Designing a minibinder for Nitrospinota L-threonylcarbamoyladenylate synthase

This site on L-threonylcarbamoyladenylate synthase from Nitrospinota poses a mixed chemical problem. An exposed strand offers backbone hydrogen bonds, a neighboring helix mixes nonpolar and charged side chains, and nearby loops carry basic and hydroxyl groups. One small binder has to meet these different surfaces together.

Target sequence: MPQILKVDPNTEDVFTKARKVLLAGGVIAFPTDTFYGLGVDPFNREAVNKVFELKGREKNKPLILLISSRVQLETMVKEITPAHSALIQKFWPGPLTLLFKPSSVIPENVLAGSNRIGIRQPGNTMTRNLISTLGQPVTAPSANLSGESPPITAKQVQQSFGNQVDLIIDGGTCQGGKSSTLVDAVEMPVRLVRQGAITFSAIETALRNIAETVHPEVLG

Starting binder: MILKLISVKRFKIGSYSFLRIRLENEKGEIATVILIKNENASSDEDDISGDDDLEIEKELIKLVE

Modelled complex:
């Protein structure tokens, strides 16, 4: 049976335990502002392969990363475009996943053949504090078998994976509902790949304000 | 450096919606921002692939530039 730890007044102990599991190549499950995520050290190829095996995930489907800070973003990506900056300023932390050109530090099995890496600074404060304690980005596909409904409780994660997950952080019931909005802002056109909680109209508004975040030379 | 909004235009071609935003800098240079969405796109949370539609989108973008 996986170890299930509730988030409580001693939350720092839970996050420190999660860090030890992660750095040892283990698999953690944790809540986000949408669904429970399945996390491993993205720089450990064997750990990443475990995520694909556990989920029955097709190896050509890239994993997303969660971050807690701008510094973490800058190490993971080759470039932050003017459109990226406008969208980050408006929507992060929050339910927006952005596609970037990956830096060379990201292992190829995370990328799964893609020339894009999906990154989100999640809106949930507990989750950002967890990631900050981990000290690095973490993988976060939803913690369900591929093709099944994403879980909103630690019990649902346990039912799906049993002891194949080393640690489940029970942060209560996730909100569920709409997924994150997914935008590719690497180059023109800016692509709304999937509309989730953030609408096309909201993305439009952020892009109209791009002048407040960029110099014209960068756009041209 | 200050950018002025020159125009915003909307287009629909099949299931695709486009927004074209044009900005001008103080030197008179034009920057174009295009936002595209496929109304029929997948809602799969874990799927970040847009590769299936990229070649079609590139051809459609030429029509709205």
């Amino acid at each position: 049976m996986p170890q299930i730890l509730k988030v409580d007044p001693n939350t720092e102990d839970v996050f420190t335990k999660a860090r030890k599991v992660l750095l040892a190549g283990g698999v953690i499950a944790f809540p986000t502002d949408t669904f429970y995520g399945l996390g491993v050290d993205p720089f450990n190829r064997e750990a990443v392969n475990k995520v694909f095996e556990l989920k029955g995930r097709e190896k050509n489907k890239p994993l997303i990363l969660l971050i807690s800070s701008r510094v973490q973003l800058e190490t993971m990506v080759k470039e932050i475009t003017p459109a990226h900056s406008a969208l980050i300023q408006k929507f992060w932390p929050g339910p927006l996943t952005l596609l970037f050109k990956p830096s060379s530090v990201i292992p190829e099995n995370v990328l799964a053949g893609s020339n894009r890496i999906g990154i989100r600074q999640p809106g949930n404060t507990m989750t950002r504090n967890l990631i900050s304690t981990l000290g690095q980005p973490v993988t976060a596909p939803s913690a369900n078998l591929s093709g099944e409904s994403p879980p909103i409780t630690a019990k649902q994660v346990q039912q799906s994976f049993g002891n194949q997950v080393d640690l489940i952080i029970d942060g209560g019931t996730c909100q569920g509902g709409k997924s994150s909005t997914l935008v590719d802002a690497v180059e023109m056109p800016v692509r709304l790949v999937r509309q989730g909680a953030i609408t096309f109209s909201a993305i439009e508004t952020a892009l109209r304000n791009i002048a407040e975040t960029v110099h014209p030379e960068v756009l041209g | 450096m200050i950018l002025k909004l020159i125009s915003v235009k909307r287009f629909k071609i099949g299931s695709y919606s486009f927004l074209r935003i044009r900005l001008e800098n103080e030197k008179g240079e034009i920057a174009t921002v295009i936002l595209i969405k496929n109304e029929n796109a997948s809602s799969d949370e874990d799927d970040i692939s847009g590769d299936d539609d990229l070649e079609i989108e590139k051809e459609l973008i030429k029509l709205v530039e």

The binder begins with its third strand paired to target V190 and L192, its sheet against the target helix, an acidic loop near target R57 and R194, and its own helix over target P189 and R191. All structures and outcomes here are computed predictions, not laboratory measurements. Each step edits the baseline, meaning the best design so far.

1. Q: What does I36S do in the binder's third strand?
A: Predicted affinity is higher, and I36S enters the baseline. Serine gives up isoleucine's packing against target R191 but keeps the contact with P189 and the backbone hydrogen bonds to V190 and L192. Elsewhere, binder K58 gains a salt bridge to target E187 and binder I61 meets target M188, while binder K37, E45 and D46 lose contacts with target Q195, F35 and K55, respectively. The smaller side chain may let the binder's helix settle differently.

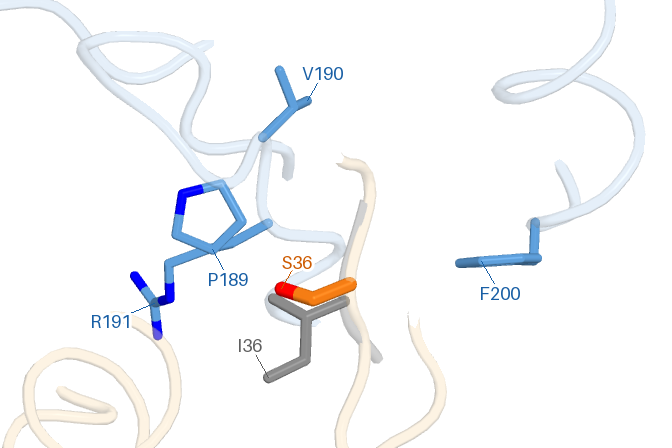
I36S is shown with the old side chain in gray, the new one in orange, and target P189, V190, R191 and F200 in blue. Throughout, dashed lines are the polar contacts of just the one model drawn; only those that persist from model to model count as bonds in the text.

2. Q: How does I61W, in the binder's helix, fare?
A: It comes out far behind in the prediction. Isoleucine rests against target M188 and P189, whereas the tryptophan variant cannot be placed reliably. The indole ring is probably too large for this spot.

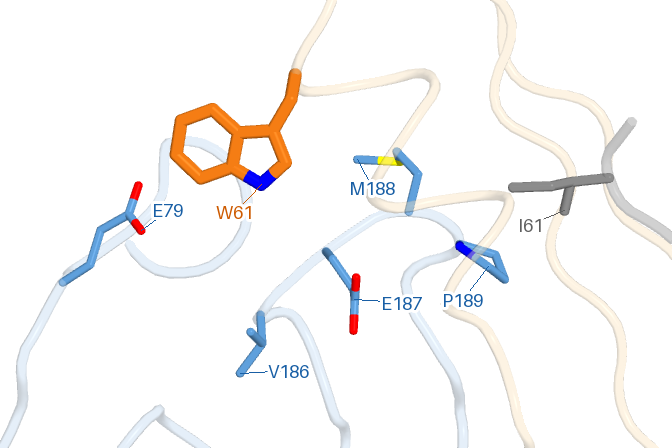
I61W is overlaid on the baseline pose near target E187, M188 and P189.

3. Q: What follows from E45Y in the binder's acidic loop?
A: The variant is much less likely to bind, by the model. Glutamate lies against target S179 and makes a backbone hydrogen bond to target R194. With tyrosine, no dependable arrangement emerges, perhaps because a bulky, neutral ring suits this polar, basic neighborhood poorly.

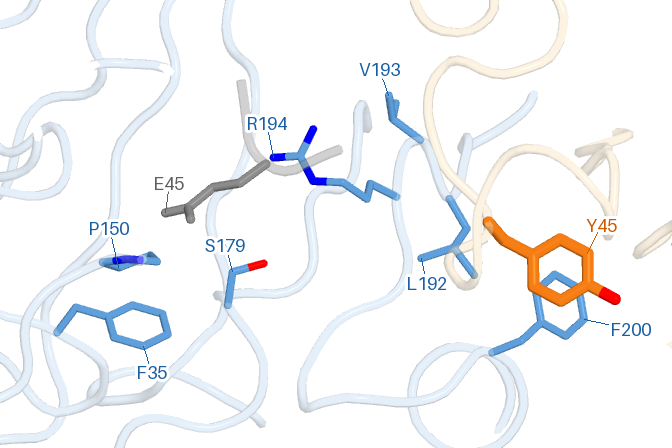
E45Y is superimposed on the baseline pose beside target F35, S179 and R194.

4. Q: What is the effect of D47W in the same loop?
A: It is predicted to diminish binding sharply. Aspartate only grazes target R194 in the baseline, yet the variant's position on the target becomes uncertain. Lost contacts hardly explain this; crowding, lost charge or an altered loop shape might.

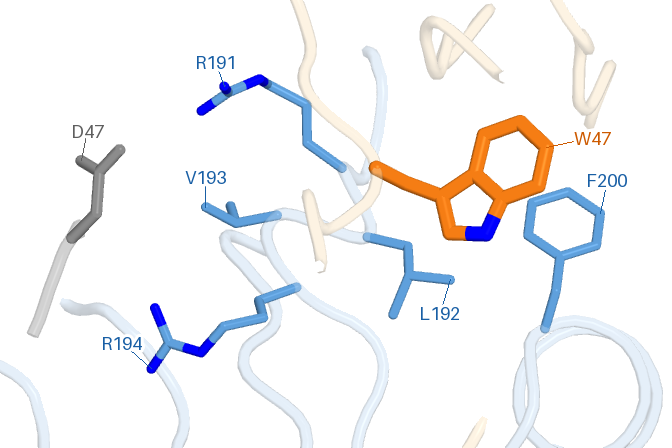
D47W is placed on the baseline pose alongside target R191, V193 and R194.

5. Q: How does the binder respond to E45D/K58H, in its loop and helix?
A: Predicted affinity is far lower, with no trustworthy pose. In the baseline, binder E45 contacts target S179 and R194, and binder K58 forms a salt bridge with target E187. Aspartate keeps the charge but shortens the reach, while histidine is mostly neutral. Either edit, or both, could be responsible.

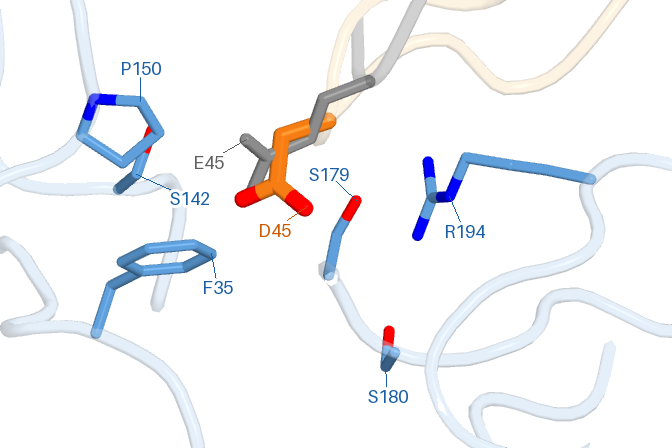
E45D appears with target F35, S179, S180 and R194.

6. Q: What happens with D53W in the binder's helix?
A: This design falls far behind in the prediction and has no well-defined placement. Aspartate makes only marginal contact with target R191, so the cause is unclear. Replacing an acid near that arginine with a large ring may upset both charge balance and fit.

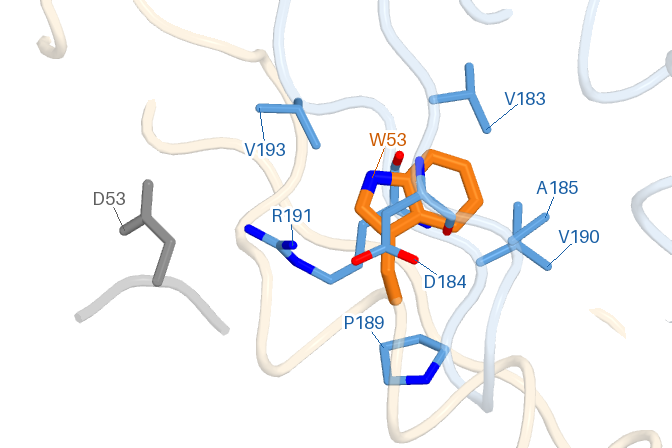
D53W is overlaid on the baseline pose near target D184, P189 and R191.

7. Q: How does K37L, in the binder's third strand, compare with the baseline?
A: By the model, it is far less likely to bind. Lysine lies against target L192 and F200, and the leucine variant yields no convincing complex. Although those neighbors are nonpolar, a slender chain with a water-friendly tip may fit better than a branched one.

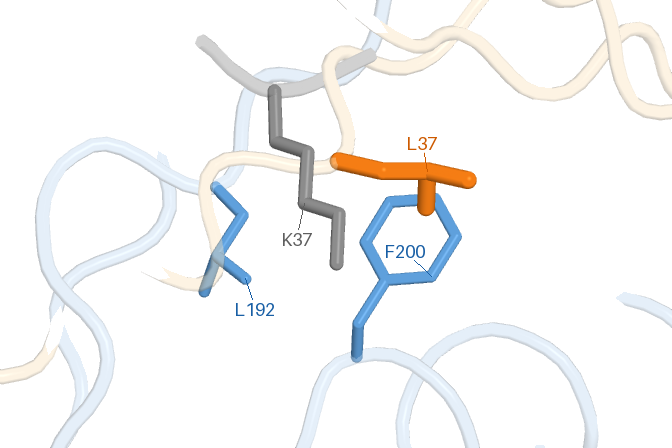
K37L is set on the baseline pose next to target L192 and F200.

8. Q: What does I21M do in the binder's second strand?
A: It is predicted to boost binding and is carried forward. Methionine keeps isoleucine's contacts with target L207 and R208 and also reaches E204, suggesting that a flexible chain follows the helix surface better. Binder V8 loses its packing with target R208, but binder R10 also moves clear of that arginine, possibly easing repulsion.

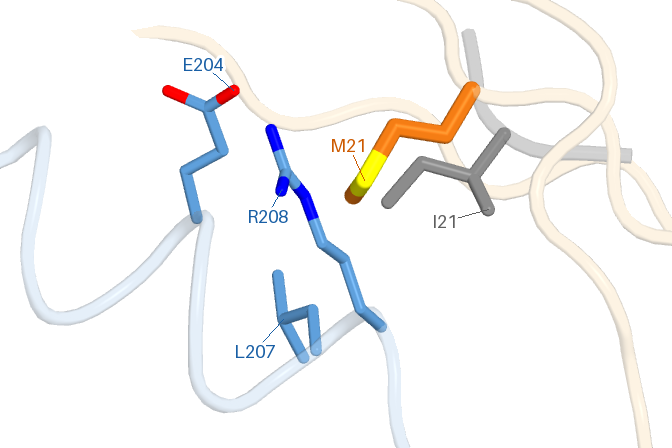
I21M is shown against target E204, L207 and R208.

9. Q: What comes of I61A in the binder's helix?
A: It comes out ahead in the prediction and joins the baseline. Alanine retains the contact with target P189 and drops the one with M188. Taken with the tryptophan result, this suggests that space is tight and a methyl group lets the helix sit more comfortably.

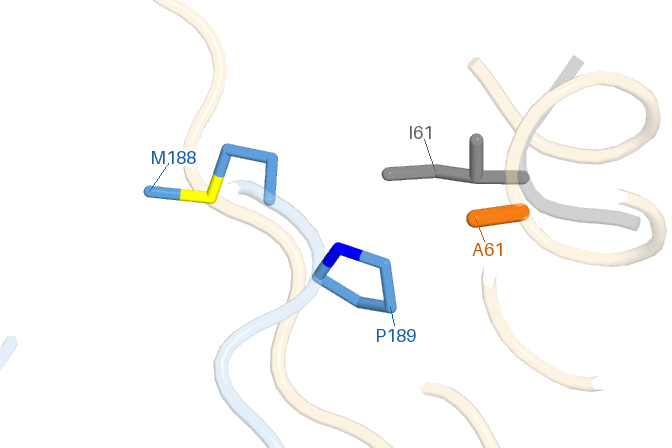
I61A appears beside target M188 and P189.

10. Q: How does E45L/A61Q, in the binder's loop and helix, fare?
A: The pair is predicted to diminish binding greatly, leaving the bound arrangement unresolved. Binder E45 touches target F35 and hydrogen-bonds to target S179 and, through the backbone, R194; binder A61 rests on target P189. Leucine removes a polar group and glutamine restores bulk. Both are plausible liabilities, but their effects cannot be separated.

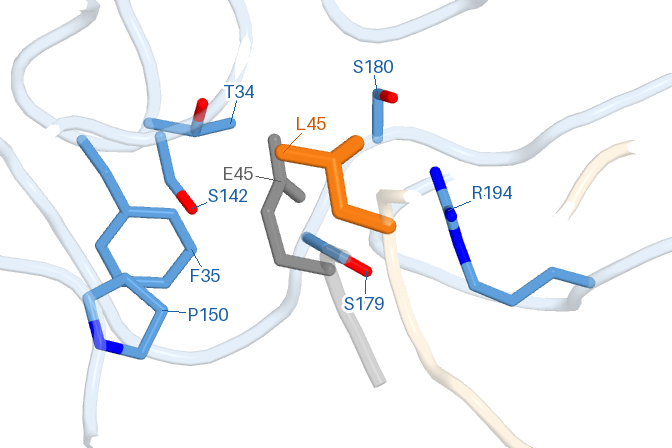
E45L is drawn among target F35, S179, S180 and R194.

11. Q: What is the effect of L3W, in the loop near the binder's N terminus?
A: Predicted affinity is about the same, so the baseline keeps leucine. Tryptophan preserves the contact with target A211 and adds P216. Extra packing at this edge of the interface seems to matter little.

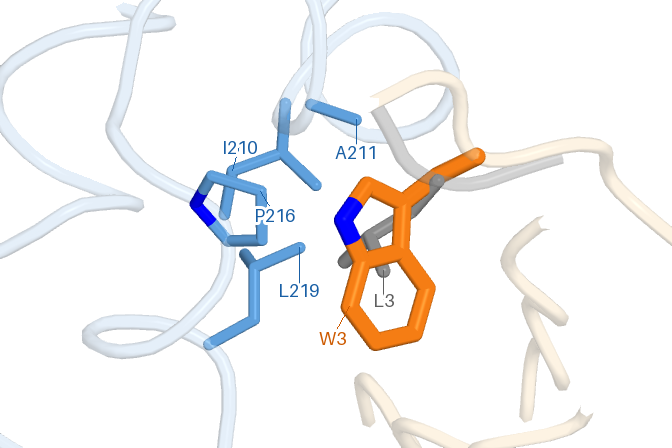
L3W is shown near target I210, A211, P216 and L219.

12. Q: What follows from D51L at the start of the binder's helix?
A: Predicted affinity is lower, and the edit is dropped. Aspartate skims target S114, whereas leucine lies against target R116. Binder E45 gains a salt bridge to target R194, and binder E45 and D46 gain hydrogen bonds to the target backbone at S180 and S142, respectively. These gains do not explain the decline; losing an acid near an arginine may outweigh them.

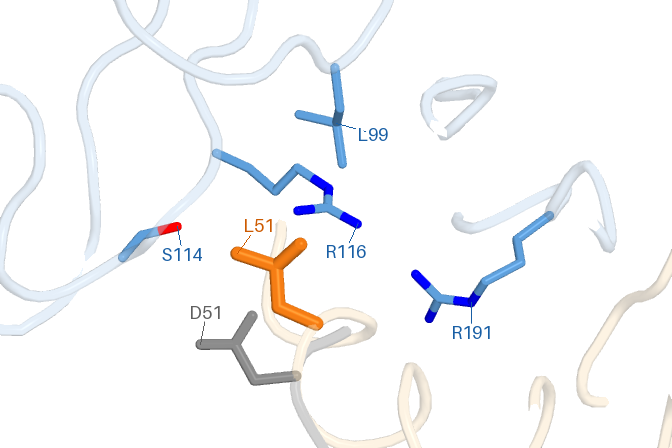
D51L appears with target L99, S114, R116 and R191.

13. Q: What happens with L35M/A41D, in the binder's third strand and the following loop?
A: The variant is much less likely to bind, by the model. Methionine keeps leucine's contacts with target F200, I203, E204 and L207 but loses V190. Binder position 41 only brushes target V193 either way, and the acidic loop gains the same polar contacts as in step 12. Poorer nonpolar packing is a plausible cause, though the added charge could also contribute.

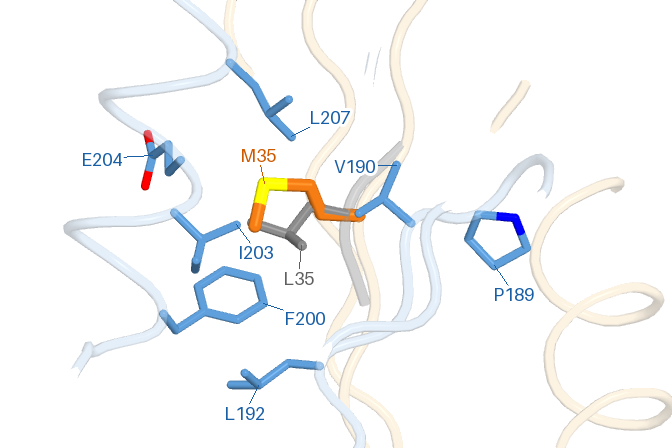
L35M is drawn among target V190, F200, I203, E204 and L207.

14. Q: How does L3F, near the binder's N terminus, compare with the baseline?
A: It comes out roughly level in the prediction, and leucine stays. Packing against target A211 gives way to glancing contacts with R208, I210 and A211. As with tryptophan, the position appears to tolerate a ring without benefiting from it.

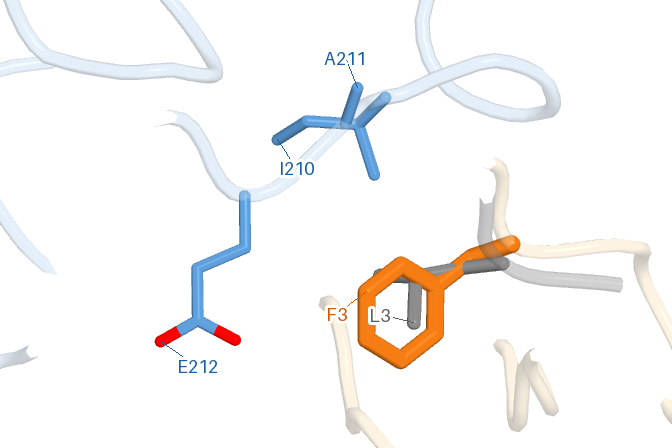
L3F is shown beside target I210, A211 and E212.

15. Q: What does L19V/L23F do in the binder's second strand?
A: Predicted affinity is higher, and both edits are kept. Valine maintains leucine's contacts with target F200 and E204. Phenylalanine lies against target R208 and I210, which binder L23 scarcely reaches. The ring may fill a gap along the arginine's flank, but neither edit is tested alone, so the credit belongs to the pair.

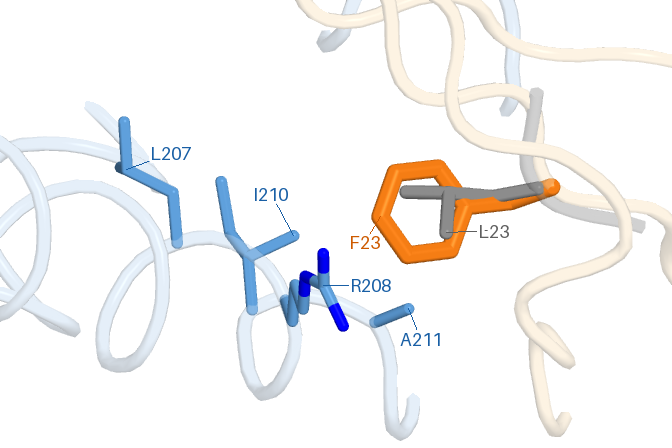
L23F appears with target L207, R208, I210 and A211.

The best design overall carries L19V/I21M/L23F/I36S/I61A. It comes out far ahead of the start in the prediction, with a confidently modelled interface.

Final binder: MILKLISVKRFKIGSYSFVRMRFENEKGEIATVILSKNENASSDEDDISGDDDLEIEKELAKLVE

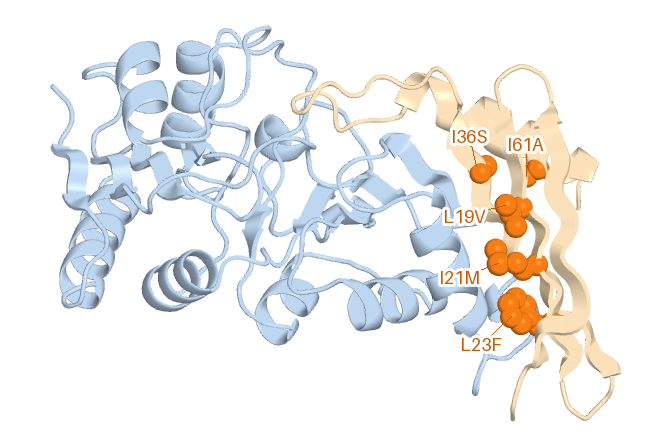
The whole final complex shows the target in pale blue and the binder in pale orange, with side chains that differ from the start as orange spheres.

The predictions favor a binder whose positions 34 and 36 pair through the backbone with target V190 and L192, and whose sheet presents nonpolar side chains to the target helix. That face has leucine at binder position 35, flexible methionine at 21, and valine at 19 together with phenylalanine at 23, flanked by lysine at 37. Near target P189, small residues are preferred: serine at binder position 36 and alanine at 61.

On the polar side, the favored design keeps binder E45, D47, D51 and D53, along with salt bridges from binder R10, D46, E57 and K58 to target E204, R57, R191 and E187, respectively. Aromatic rings at binder position 3 make little difference. The predictions argue against bulk at binder position 61, leucine at 37, and exchanging the acids of the loop and early helix for large nonpolar or aromatic side chains, even where those acids make little direct contact.